Scientist: The target is the ethyl tert-butyl ether degradation protein EthD.

Target sequence: MITRYALFEGKVKDGHTEAFRKAVIERILPKWKQFPHATDVRISFAESRDEGAPELSMILAINYPDLEAVEEALASPVRAEARAATEAVLAEFFEGRIHHHVMSASEFKL

Starting minibinder: NNSNRVLSPEEEQALIERVRARFARVFKALGGFEDEADAYQFFVIMVRRRGGASISDERVRAYFREAYAAQ

Modelled complex:
Amino acid sequence: MITRYALFEGKVKDGHTEAFRKAVIERILPKWKQFPHATDVRISFAESRDEGAPELSMILAINYPDLEAVEEALASPVRAEARAATEAVLAEFFEGRIHHHVMSASEFKL
Amino acid sequence: NNSNRVLSPEEEQALIERVRARFARVFKALGGFEDEADAYQFFVIMVRRRGGASISDERVRAYFREAYAAQ
Repeated sequence: MITRYALFEGKVKDGHTEAFRKAVIERILPKWKQFPHATDVRISFAESRDEGAPELSMILAINYPDLEAVEEALASPVRAEARAATEAVLAEFFEGRIHHHVMSASEFKL
Repeated sequence: NNSNRVLSPEEEQALIERVRARFARVFKALGGFEDEADAYQFFVIMVRRRGGASISDERVRAYFREAYAAQ
């Protein structure tokens, strides 16, 4: 299993946390769910961090079966559509940058 | 298992030629990438899934710069 992370390093504008989170779910998530071969989407919003840790306001995790599935997803027109929706919301609510990490993952149910 | 082995120079060049061809087709189909960093991440994914994990980061970046400049 492969997880592609988008780490939103930066800050939600003061007083806009609730509106930002709503905009992510209502305006971006529909596009993130359309990536070809994606098996799971998880959105994590910041609650706290250790002193000195990078400020990550949000983490997106999209799961794929393998790297071939990730390649096909990123070669699709959904890439541009999801980027456009993301940029529109970030312009309103967020100051920072996005980092992507592609990671090998294993999942274990308790 | 083959994803971790060291490639011969000939195998590496064959892999890179396939990656360059795919990169050019995807670049054309998408009308480009948002920026160079975005294109590089995609290029690395293509190299790794084709068994290129043992190719050094320095060489992968050099191959990418050539492929990106050709667009």

Colleague: Every structure and every effect on binding here is computed rather than measured, and reflects how a prediction rates the interface.

Scientist: What does Phe42Val, in the binder's second helix, do?

Colleague: It is predicted to be tolerated, so the starting design remains the parent, the one each mutation builds on. Phenylalanine rests against target Glu71 and Leu74, while the smaller valine reaches only Leu74. Other contacts come and go, with binder Leu30 meeting target Ala75 and Pro77, which may compensate.

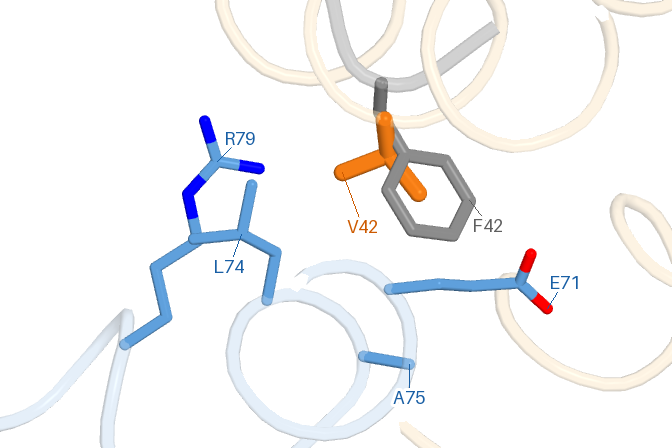
Phe42Val, with the old side chain gray, the new one orange, and target Glu71, Leu74, Ala75 and Arg79 blue. These views use one predicted model apiece and draw its polar contacts as dashes; only those that persist from model to model count as bonds in the text.

Scientist: And Phe42Tyr?

Colleague: It scores below the parent. Tyrosine keeps both ring contacts and adds a hydrogen bond to the backbone of target Glu71, while binder Arg22 loses its salt bridge to target Glu72. Accommodating the hydroxyl may cost more than its bond repays.

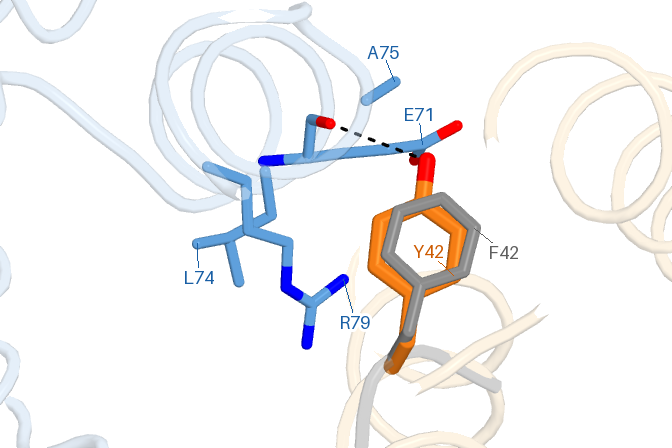
Phe42Tyr beside target Glu71, Leu74, Ala75 and Arg79.

Scientist: What about Arg48Lys, further along that helix?

Colleague: It is predicted to boost binding and is carried forward. Both side chains are positive and only graze target Leu67, and binder Gln41 stops packing against target His100. These contacts don't explain the gain.

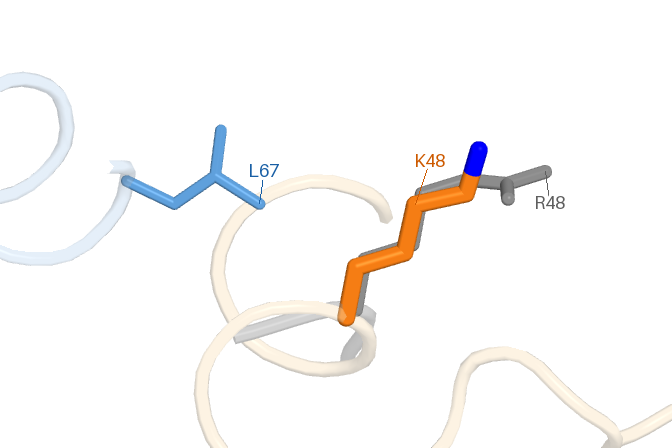
Arg48Lys near target Leu67.

Scientist: How does Phe42Ile fare on this new parent?

Colleague: Predicted affinity increases, and Ile42 joins Lys48 in the parent. Isoleucine touches target Glu71, Leu74 and Ala75, just as phenylalanine does in this background. Its compact, branched shape may seat the helix better: binder Asp35 gains a salt bridge to target Arg83, and binder Gln41 trades a hydrogen bond to the backbone of target His100 for packing against that residue.

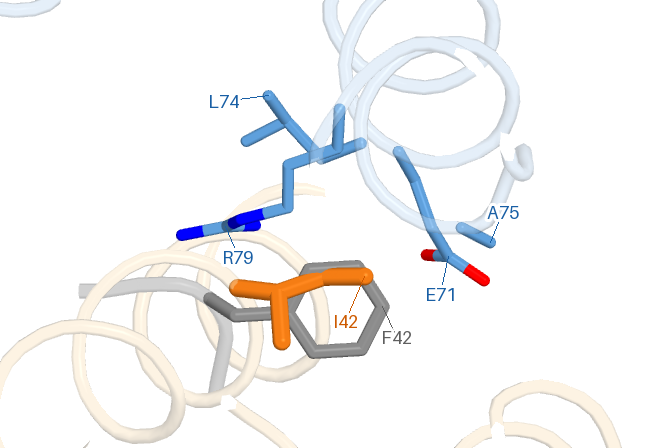
Phe42Ile with target Glu71, Leu74, Ala75 and Arg79.

Scientist: What happens with Arg49Lys, also in the second helix?

Colleague: It is predicted to diminish binding sharply. Arginine lies across target Leu67, Glu68 and Glu71, forming a salt bridge with Glu71. Lysine keeps the first two contacts but loses Glu71 entirely, suggesting that arginine's reach and broad charged tip matter here.

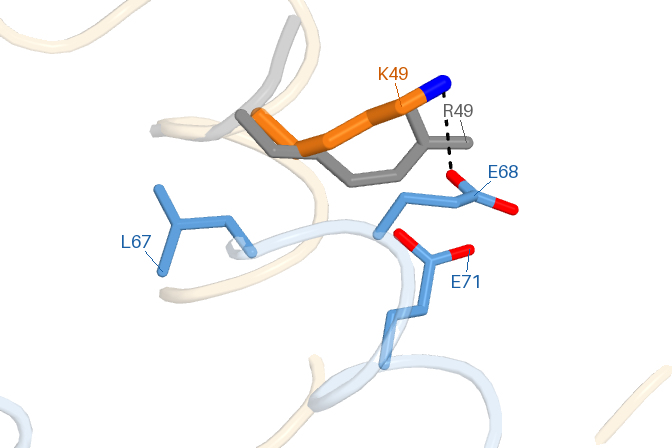
Arg49Lys beside target Leu67, Glu68 and Glu71.

Scientist: And Met46Arg, one turn back?

Colleague: It scores far below the parent. Methionine leans on target Glu71, whereas the variant cannot be placed reliably, so its contacts are unknown. Another positive charge might crowd the binder arginines already around that glutamate.

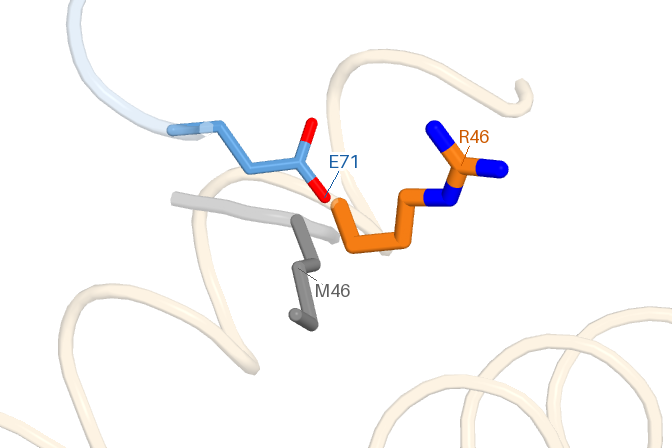
Met46Arg with target Glu71.

Scientist: In the binder's first helix, what does Arg22Tyr do?

Colleague: Predicted affinity decreases steeply. The salt bridge to target Glu71 gives way to a hydrogen bond and packing. A neutral ring apparently cannot replace the charge pair, even with new contacts elsewhere to target Ser76 and Leu67.

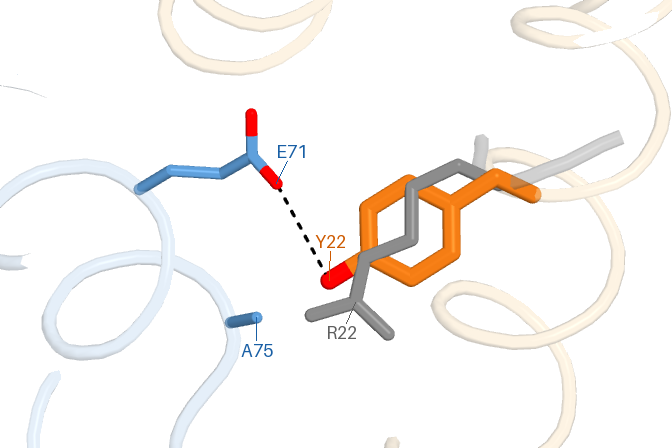
Arg22Tyr near target Glu71 and Ala75.

Scientist: How about Leu30Lys, later in the same helix?

Colleague: It scores about level with the parent, which keeps leucine. Lysine preserves the contact with target Ala75, plausibly through its hydrocarbon stem, and hydrogen-bonds to the backbone of target Ser76. Binder Ile45 also meets target Val102, but the additions bring no clear benefit.

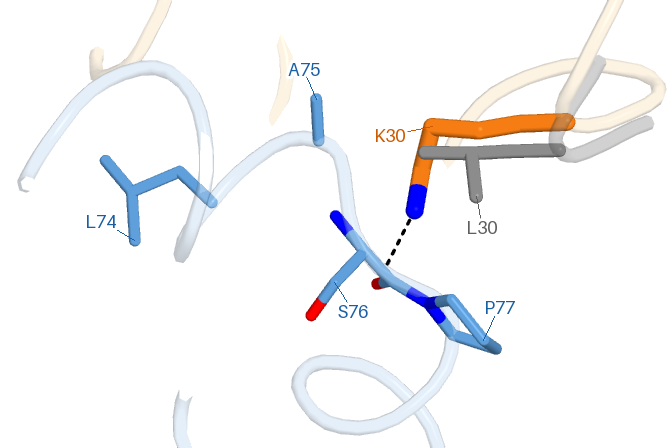
Leu30Lys alongside target Leu74, Ala75, Ser76 and Pro77.

Scientist: And Glu34Ser, in the loop between those helices?

Colleague: It is predicted to be tolerated, and the parent is unchanged. Glutamate lies against target Arg83 without forming a salt bridge, so there may be little to lose. Serine maintains that contact and adds a hydrogen bond.

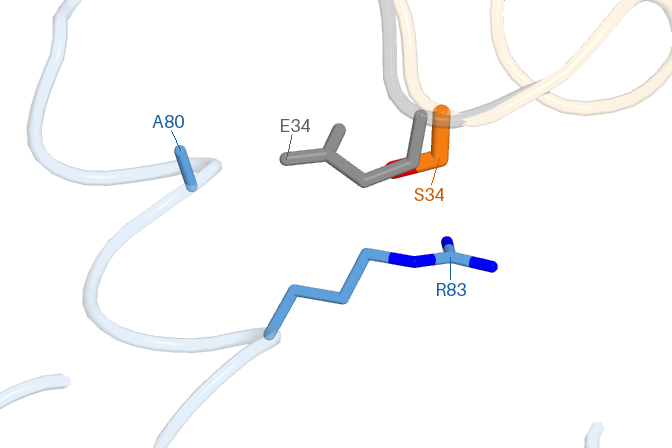
Glu34Ser near target Ala80 and Arg83.

Scientist: What comes of Asp38Tyr, early in the second helix?

Colleague: It is predicted to be severely damaging. Aspartate makes salt bridges with target Arg79 and Arg83, plus a backbone hydrogen bond to Arg79. The variant has no dependable binding arrangement, probably because a bulky neutral ring replaces a small acid suited to two positive partners.

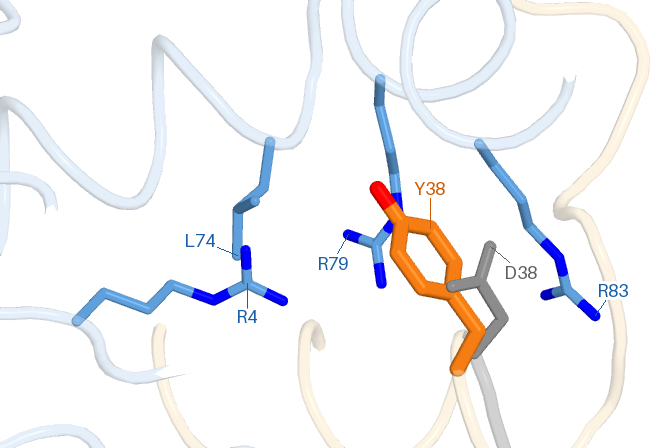
Asp38Tyr laid onto the parent's pose, with target Arg4, Leu74, Arg79 and Arg83.

Scientist: Back in the first helix, what about Leu30Tyr?

Colleague: It scores far below the parent. Leucine touches only target Ala75, while tyrosine hydrogen-bonds to that residue's backbone and spreads onto target Ser76 and Pro77. Binder Arg22 also gains a salt bridge to target Glu72. The contacts leave the drop unexplained, a reminder that more contact need not mean a better design.

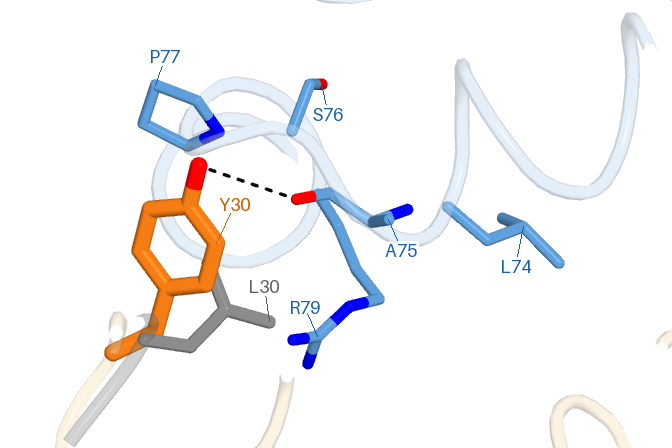
Leu30Tyr with target Ala75, Ser76, Pro77 and their neighbours.

Scientist: What does Arg50Asn do in the second helix?

Colleague: It is predicted to diminish binding greatly. Arginine forms a salt bridge with target Glu71, and asparagine makes no lasting target contact. It is uncharged and probably too short to span the gap.

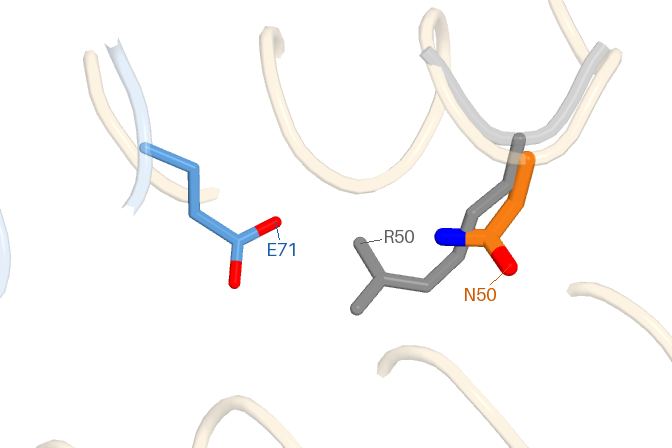
Arg50Asn with target Glu71.

Scientist: And the round with Arg22Ala?

Colleague: Predicted affinity decreases. The first helix loses its salt bridge to target Glu71, and alanine finds no stable partner. Both replacements here point to the value of the charge, and tyrosine's larger penalty may reflect its bulk.

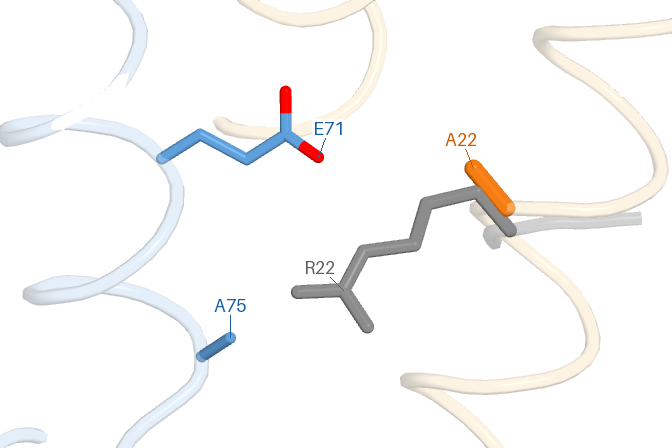
Arg22Ala near target Glu71 and Ala75.

Scientist: How does Ile42Arg compare with the parent?

Colleague: It is predicted to be highly damaging. Of isoleucine's target partners, Glu71, Leu74 and Ala75, arginine retains only Leu74, adding a hydrogen bond to its backbone. It also brings a positive charge close to target Arg79, which likely repels it. In the binder's loop, the salt bridge to target Arg83 shifts from Asp35 to Glu34.

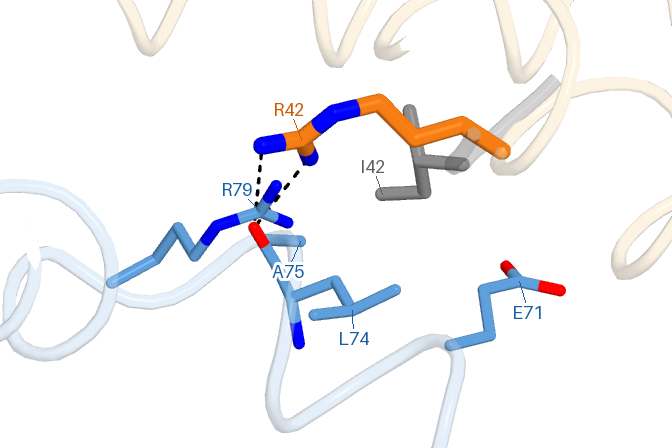
Ile42Arg beside target Glu71, Leu74, Ala75 and Arg79.

Scientist: What about Leu30Gln + Gln41Glu, in the first and second helices?

Colleague: The pair is predicted to be advantageous, and both enter the parent. Binder Gln30 only brushes target Leu74, Ala75 and Ser76, where leucine sits against Ala75. Binder Gln41 hydrogen-bonds to target Arg4, Arg79 and His100, whereas glutamate forms salt bridges with both arginines and nestles against target Leu74 and His100. Charge pairing is a plausible explanation, but neither mutation appears alone, so the credit stays with the pair.

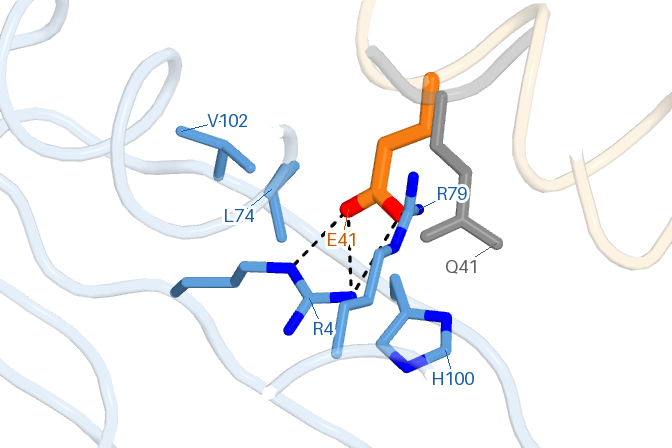
Gln41Glu among target Arg4, Leu74, Arg79, His100 and Val102.

Scientist: And Met46Lys + Arg49Ser, both in the second helix?

Colleague: Predicted affinity decreases dramatically. In the parent, both residues touch target Glu71, and Arg49 also covers target Leu67 and forms salt bridges with Glu68 and Glu71. The variant's placement is too uncertain to read contacts from. Both positions are sensitive in earlier rounds, so either mutation could be responsible.

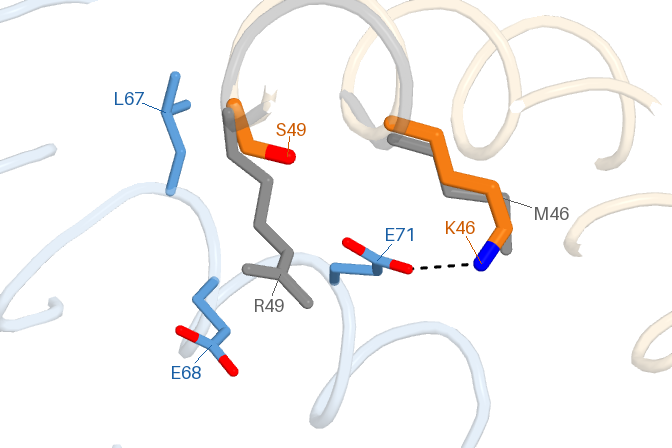
Met46Lys + Arg49Ser with target Leu67, Glu68 and Glu71.

Scientist: What does Ile42Met do?

Colleague: It scores below the parent. Methionine touches the same target residues, Glu71, Leu74 and Ala75, but binder Ile45 loses contact with target Leu67. A flexible, unbranched chain may hold the helix less precisely than isoleucine.

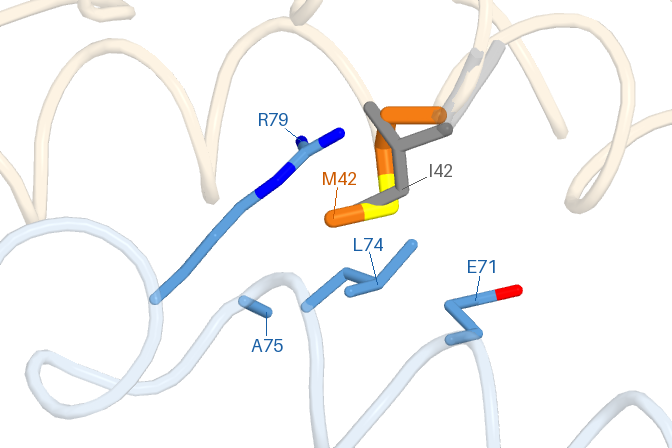
Ile42Met beside target Glu71, Leu74, Ala75 and Arg79.

Scientist: Which design comes out best overall?

Colleague: The one carrying Leu30Gln + Gln41Glu + Phe42Ile + Arg48Lys. It scores far above the start, and its interface is predicted with confidence.

Final sequence: NNSNRVLSPEEEQALIERVRARFARVFKAQGGFEDEADAYEIFVIMVKRRGGASISDERVRAYFREAYAAQ

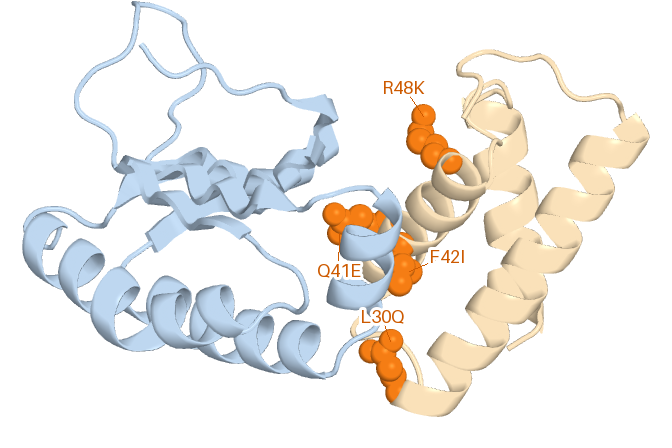
The final complex, with the target pale blue, the binder pale orange, and side chains that differ from the start as orange spheres.

Scientist: So what does this target want from a binder?

Colleague: The predictions favor two oppositely charged patches with hydrophobic side chains between them. The target's basic patch calls for acids: binder Asp38 pairs with target Arg79 and Arg83, binder Glu41 with target Arg4 and Arg79, and binder Asp35 with target Arg83. Its acidic patch calls for arginines: binder Arg22, Arg49 and Arg50 converge on target Glu71, with Arg49 also reaching target Glu68.

Between them, binder position 42 does best with isoleucine, against target Glu71, Leu74 and Ala75. Binder Val26, Ile45 and Met46 complete the packing. At the binder's edges, position 34 accepts serine, position 30 accepts flexible polar side chains, and position 48 prefers lysine to arginine for no evident reason.

The predictions argue against replacing Asp38 or any of those three arginines, even with lysine at 49. They also disfavor positive charge at binder positions 42 and 46, tyrosine at 30 or 42, and methionine in place of Ile42.